The target is the RNA chaperone Hfq from a Planctomycetota bacterium, possibly just one domain of it: MGTLPALKVFEEEISQLKKQVEGIRKKMKAAGPGPASADILNRYVGKRVAFALRNGQEVAATLVEHDRYNCLVETGDGQMVLLKHAIDTVKPLE

The starting binder is a nanobody, numbered sequentially along its chain: QVQLQESGGGLVQAGGSLRLSCAASGTIVSTNNSGWYRQAPGKEREFVATILTDGRTVYADSVKGRFTISRDNAKNTVYLQMNSLKPEDTAVYYCAVHDASKGYKTYWGQGTQVTVSS

The site lies on Hfq's strands and an adjoining loop. It mixes hydrophobic side chains (Val64, Leu72, Val81) with polar ones (Glu65, Glu74, Gln79), while the loop offers Gly76, Asp77 and Gly78. The nanobody meets it with all three CDRs and part of its framework.

All structures and binding effects here come from computation, not experiment. Every replacement is in the nanobody, and each mutant is compared with the parent sequence, the best design up to that point.

## Mutant 1: positions 50 and 56

Thr50Ala with Arg56Leu is predicted to destabilize the complex severely. In the parent's CDR2, Thr50 rests against Hfq's Val64 and hydrogen-bonds to Glu74 and Gln79, while Arg56 forms a salt bridge with Glu65. Neither new side chain can make those polar links, which may be why no reliable binding mode emerges.

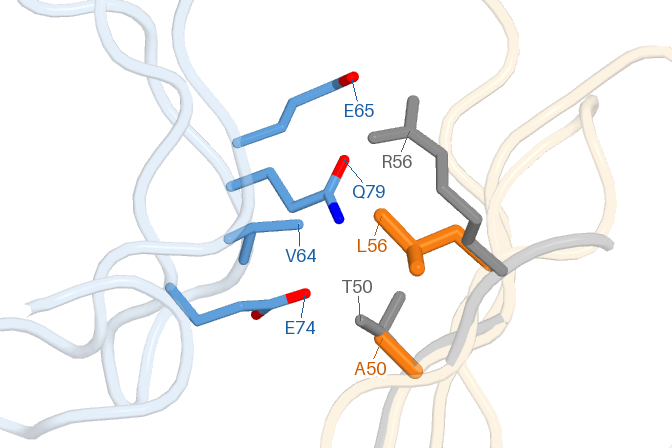
Thr50Ala and Arg56Leu overlaid on the parent's pose near Val64, Glu65, Glu74 and Gln79, with old side chains gray, new ones orange and target residues blue. The close-ups each come from a single predicted structure, whose polar contacts are dashed; the text goes by what most predictions agree on, which may be fewer bonds.

## Mutant 2: positions 50 and 104

With Thr50Ser and Tyr104Arg, predicted affinity decreases. Serine keeps the hydrogen bond to Hfq's Glu74, but lacks threonine's methyl group and loses Val64 and Gln79. In CDR3, Tyr104 lay against the target's Leu72 and Val81, whereas arginine finds no lasting partner. Both changes give up hydrophobic contact, a plausible cost.

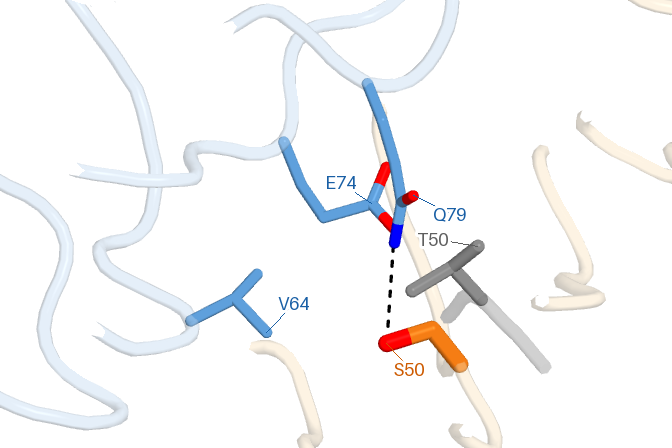
Thr50Ser beside the target's Val64, Glu74 and Gln79.

## Mutant 3: positions 50 and 104

Thr50Asp and Tyr104Gln have a strongly negative predicted effect. The nanobody cannot be placed with confidence, so any explanation is inference. Aspartate would put a negative charge beside Hfq's Glu74, and glutamine offers Leu72 and Val81 less nonpolar surface than a ring does.

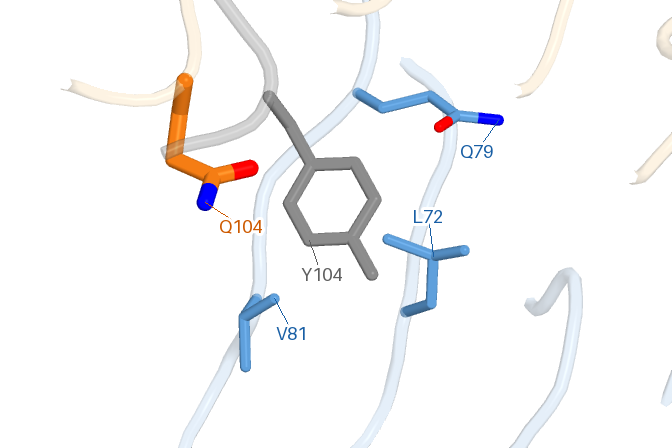
Tyr104Gln overlaid on the parent's pose near Leu72, Gln79 and Val81.

## Mutant 4: positions 33 and 104

Combining Asn33Phe with Tyr104Lys makes the modelled interaction much weaker, leaving no dependable pose. Asn33, in CDR1, hydrogen-bonds to the target's Gln79, which phenylalanine's side chain cannot do. Lysine, meanwhile, would bring a charge to the hydrophobic patch under Tyr104.

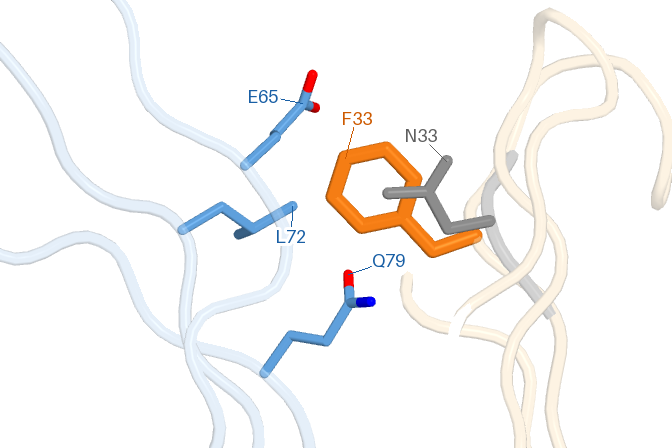
Asn33Phe overlaid on the parent's pose near Glu65, Leu72 and Gln79.

## Mutant 5: positions 33 and 98

Asn33Tyr plus His98Tyr is predicted to be very harmful. In the parent, His98 of CDR3 sits against Hfq's Gly78 and Gln79, so both replacements add bulk around the same glutamine. Crowding is a reasonable guess, though the mutant's placement is too uncertain to show it.

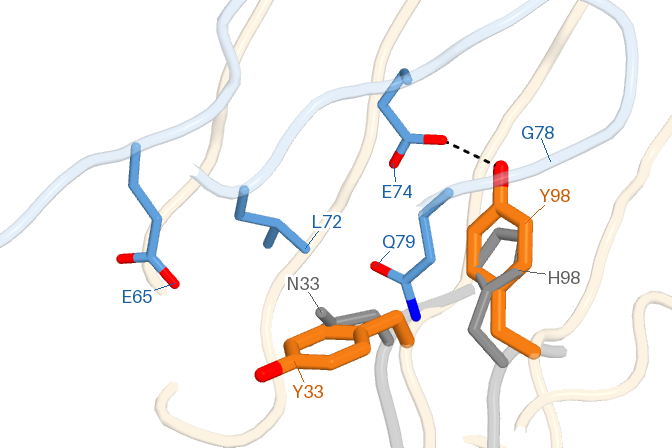
Asn33Tyr and His98Tyr with the target's Glu65, Leu72, Glu74, Gly78 and Gln79.

## Mutant 6: positions 50 and 104

For Thr50Pro with Tyr104Trp, predicted affinity falls sharply and no convincing arrangement is found. Proline removes the hydroxyl that bonds to Hfq's Glu74 and Gln79, and may distort the nanobody's backbone. Tryptophan could suit Leu72 and Val81 chemically, but this pairing cannot tell us whether it fits.

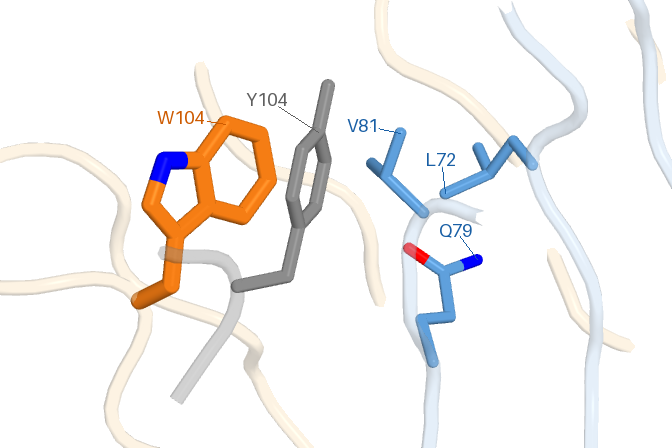
Tyr104Trp overlaid on the parent's pose near Leu72, Gln79 and Val81.

## Mutant 7: positions 56 and 98

Arg56His and His98Thr are predicted to destabilize the complex greatly. The salt bridge to Hfq's Glu65 disappears, as the shorter, mostly neutral histidine only grazes Val64 and Glu65. Thr98 loses Gly78 and just brushes Gln79. New contact between the framework's Tyr37 and the target's Glu74 apparently cannot compensate.

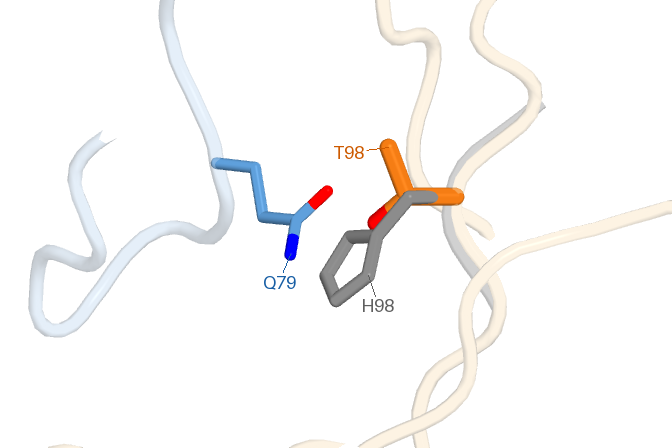
His98Thr beside Gln79, with the parent overlaid on the mutant's pose.

## Mutant 8: positions 50 and 59

The predicted effect of Thr50Ser with Tyr59Phe is negative. Position 59, in CDR2, skims Hfq's Gly46 with either ring. Ser50 again holds Glu74 while losing Val64 and Gln79, making it the likelier cause, though it is not tested alone.

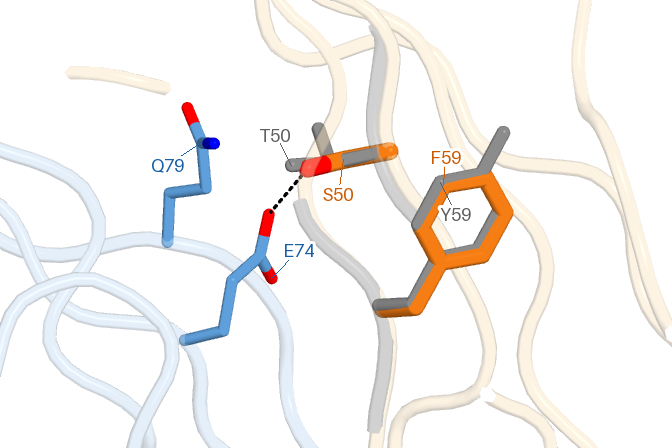
Thr50Ser near Glu74 and Gln79, with the parent overlaid on the mutant's pose.

## Mutant 9: positions 52 and 106

With Leu52Val and Thr106Ser, predicted affinity increases. Leu52 in CDR2 pressed against Hfq's Val64, whereas valine only grazes Val64 and Glu65. Position 106 in CDR3 stays at the fringe of Asp77, Gly78 and Gln79.

The gain may come from neighbors settling differently. The nanobody's Tyr37 and Thr50 now lean on Glu74, and Arg56 hydrogen-bonds to the backbone of Val64, although Thr50 loses its bond to Gln79. Both replacements enter the parent sequence.

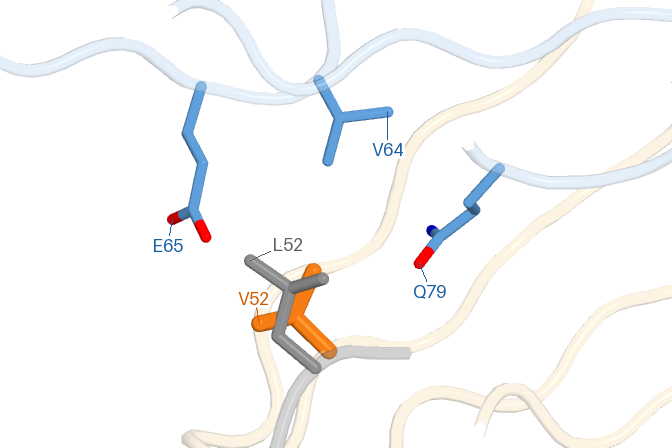
Leu52Val beside the target's Val64, Glu65 and Gln79.

## Mutant 10: positions 105 and 106

Lys105Thr with Ser106Ile weakens the modelled interaction drastically, and the pose becomes unreliable. Lys105 had no persistent contact with Hfq, and Ser106 only skirted Asp77, Gly78 and Gln79, so lost contacts do not explain this. Two new beta-branched residues might reshape CDR3.

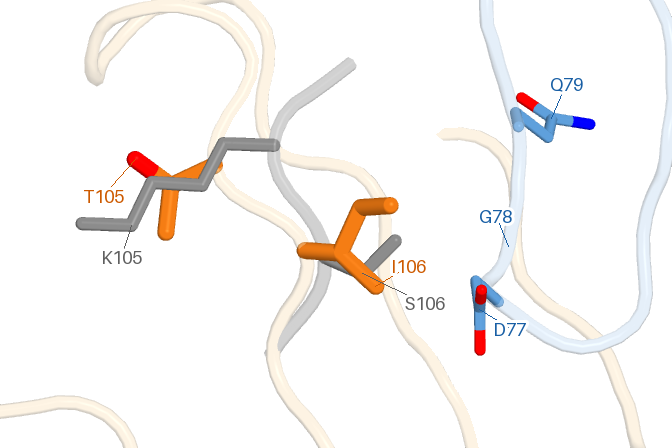
Ser106Ile and Lys105Thr overlaid on the parent's pose near Asp77, Gly78 and Gln79.

## Mutant 11: positions 98 and 104

Together, His98Tyr and Tyr104Arg are predicted to be highly harmful. No trustworthy pose remains, perhaps because both of CDR3's main footholds change. A larger ring must fit against Hfq's Gly78 and Gln79, while a charged side chain faces Leu72 and Val81.

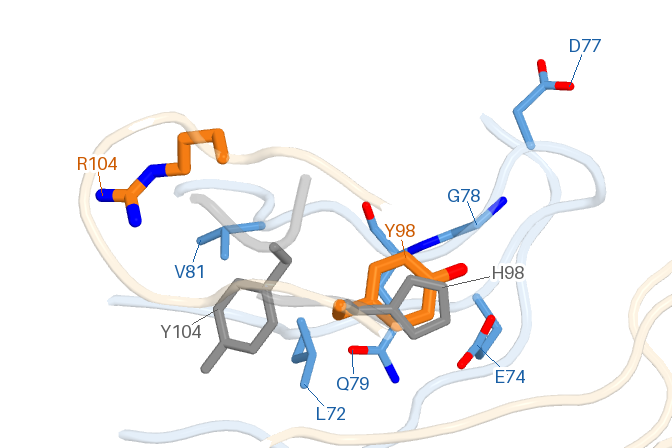
Tyr104Arg and His98Tyr overlaid on the parent's pose near Leu72, Glu74, Asp77, Gly78, Gln79 and Val81.

## Mutant 12: positions 33 and 52

Predicted affinity drops steeply with Asn33Val and Val52Leu, and the nanobody has no well-defined placement. Leucine already sat against Hfq's Val64 in the starting design, so suspicion falls on Val33. It cannot reproduce the hydrogen bond that asparagine makes while nestling against Gln79.

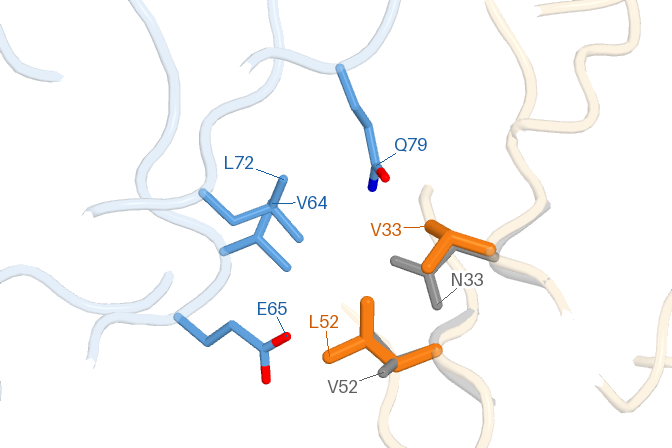
Asn33Val and Val52Leu overlaid on the parent's pose near Val64, Glu65, Leu72 and Gln79.

## Mutant 13: positions 59 and 104

Tyr59Trp and Tyr104Gln are predicted to destabilize the complex. Glutamine still reaches Hfq's Leu72 but no longer covers Val81. Trp59 remains marginal at Gly46, and the framework's Lys64 loses its hydrogen bond to that glycine's backbone. These losses seem to outweigh Thr50's restored bond to Gln79.

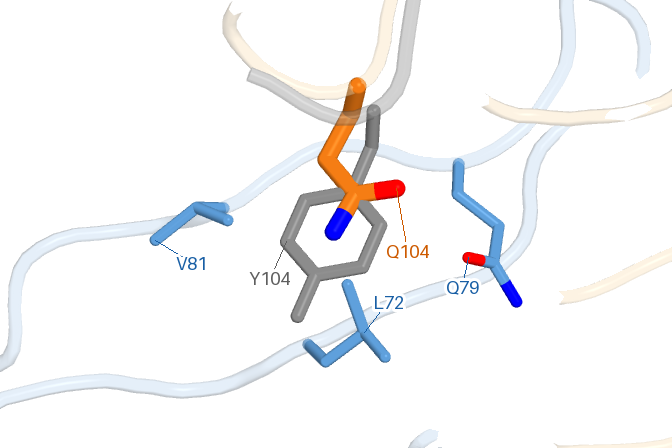
Tyr104Gln beside the target's Leu72, Gln79 and Val81.

## Mutant 14: positions 54 and 106

The modelled interaction gets weaker with Asp54Ser and Ser106Thr. Position 54 in CDR2 has no stable target contact before or after, and position 106 remains peripheral. Elsewhere, Tyr37 loses its packing against Hfq's Glu74, and the framework's Trp108 slips off Gly78. That looser fit may be the cost, even though Thr50 regains its bond to Gln79.

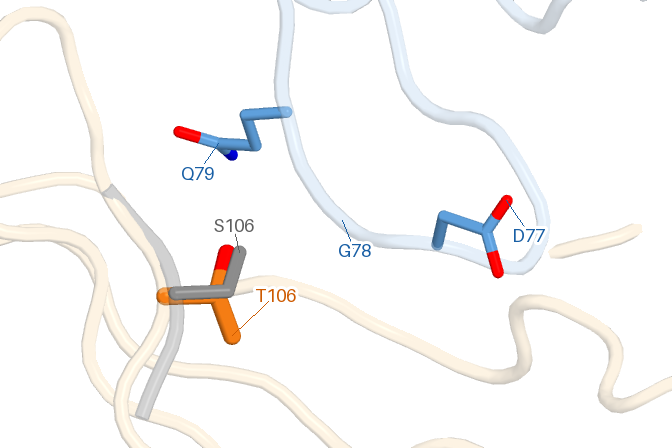
Ser106Thr beside the target's Asp77, Gly78 and Gln79.

## Mutant 15: positions 50 and 98

Thr50His plus His98Thr has a large negative predicted effect, with no credible pose. Histidine may be too bulky where Thr50 both touches and hydrogen-bonds to Hfq's Glu74. Threonine at 98 has the opposite problem, offering less surface to Gly78 and Gln79.

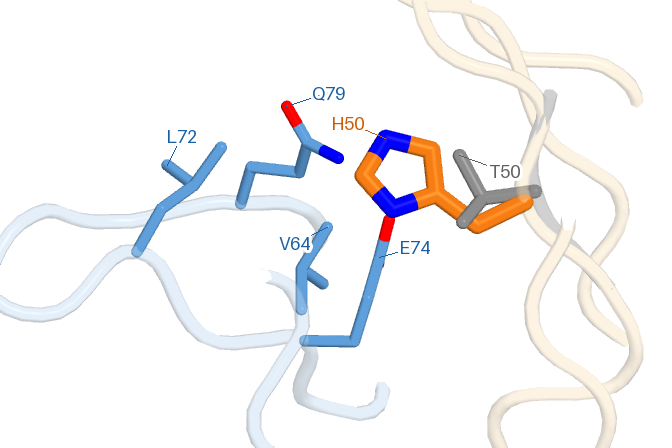
Thr50His overlaid on the parent's pose near Val64, Leu72, Glu74 and Gln79.

## Mutant 16: positions 33 and 98

Asn33Leu with His98Thr is predicted to do serious harm, and the binding mode is unresolved. Leucine is close to asparagine in size but lacks the amide that bonds to Hfq's Gln79. Removing the His98 ring probably deprives that same glutamine of further support.

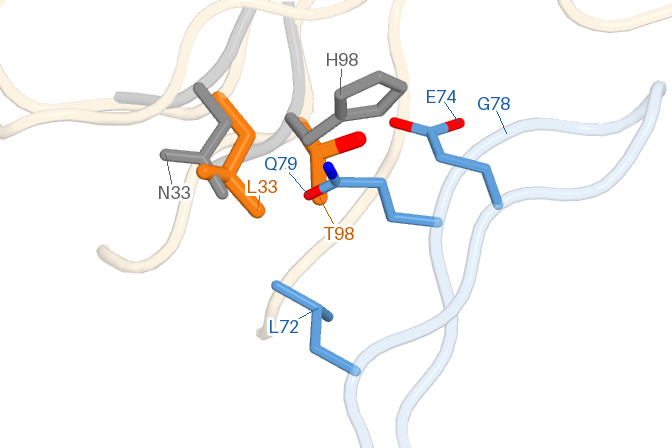
Asn33Leu and His98Thr overlaid on the parent's pose near Leu72, Glu74, Gly78 and Gln79.

## Mutant 17: positions 52 and 100

Val52Leu and Ala100Ile are predicted to stabilize the complex. The longer leucine again lies against Hfq's Val64, and Thr50 recovers its hydrogen bond to Gln79, while Arg56 gives up its bond to the Val64 backbone. Position 100 in CDR3 makes no sustained target contact with either side chain. Better hydrophobic packing is a plausible explanation, but an indirect effect of Ile100 cannot be excluded. This mutant becomes the parent sequence.

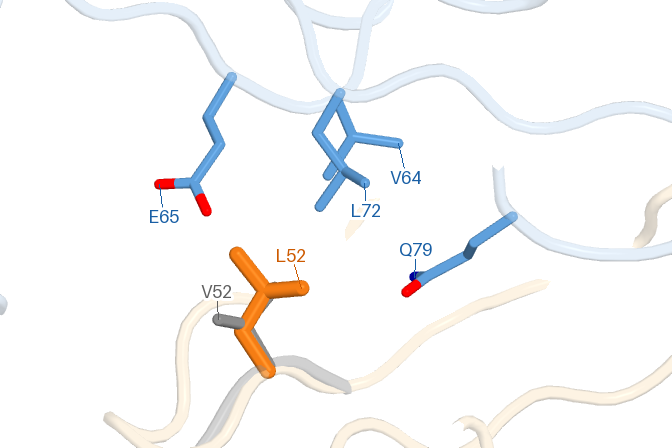
Val52Leu near Val64, Glu65, Leu72 and Gln79, with the parent overlaid on the mutant's pose.

## Mutant 18: positions 33 and 98

With Asn33Ser and His98Thr, predicted affinity decreases greatly. Ser33 still hydrogen-bonds to Hfq's Gln79 but no longer packs against it, and Thr98 keeps Gln79 while losing Gly78. Thr50 also lets go of Val64 and Gln79, and Tyr104 of Gln79. Smaller side chains here seem to loosen the surrounding interface, even with a hydrogen bond preserved at 33.

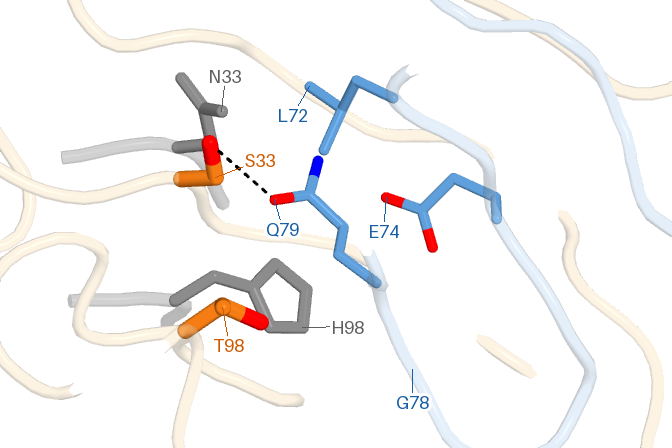
His98Thr and Asn33Ser beside the target's Leu72, Glu74, Gly78 and Gln79.

## Mutant 19: positions 98 and 106

His98Tyr with Ser106Thr makes the modelled interaction far weaker. As in the other mutants carrying Tyr98, no secure pose emerges. The larger ring may not fit where histidine meets Hfq's Gly78 and Gln79, and Thr106, at the edge of the same loop, could contribute.

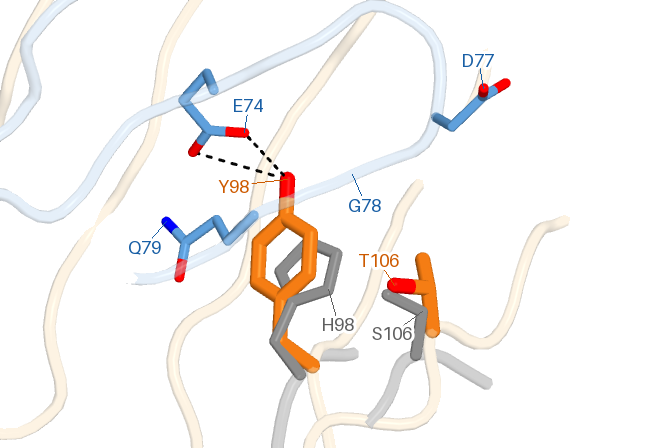
His98Tyr and Ser106Thr overlaid on the parent's pose near Glu74, Asp77, Gly78 and Gln79.

## What this target wants

The best design is mutant 17: QVQLQESGGGLVQAGGSLRLSCAASGTIVSTNNSGWYRQAPGKEREFVATILTDGRTVYADSVKGRFTISRDNAKNTVYLQMNSLKPEDTAVYYCAVHDISKGYKSYWGQGTQVTVSS

It differs from the start by Ala100Ile and Thr106Ser, since position 52 has returned to leucine. Its predicted affinity is higher than the start's, and its interface is modelled with moderate confidence. Neither replacement makes firm contact with Hfq, so any benefit is probably indirect.

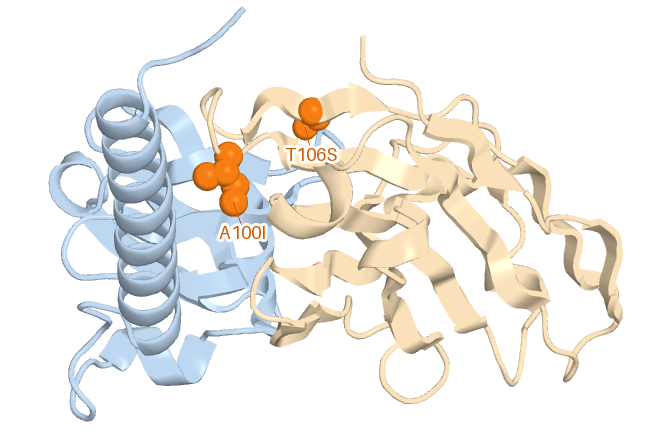
The final complex, with Hfq pale blue, the nanobody pale orange and the side chains that differ from the start as orange spheres.

The predictions favor a close, polar fit around Hfq's Glu74 and Gln79. On the nanobody, that means threonine at 50, whose hydroxyl and methyl suit the mixed surface, asparagine at 33 and histidine at 98. They also favor Tyr104 over the target's Leu72 and Val81, Arg56 opposite Glu65, and hydrophobic side chains at 52 and 58 beside Val64, with both leucine and valine workable at 52.

The framework matters too, although its contacts were never replaced. Tyr37 and Phe47 meet Hfq's Glu74, Arg45 and Trp108 hold the Gly76 to Gly78 loop, and Lys64 bonds to the Gly46 backbone.

The predictions argue against shrinking or enlarging positions 33, 50 and 98, stripping their polar groups, removing the charge at 56, or putting a charged or polar chain in place of the ring at 104. Every mutant altering one of these five positions fared worse in the models. Because replacements always came in pairs, that overall pattern deserves more trust than the verdict on any single one.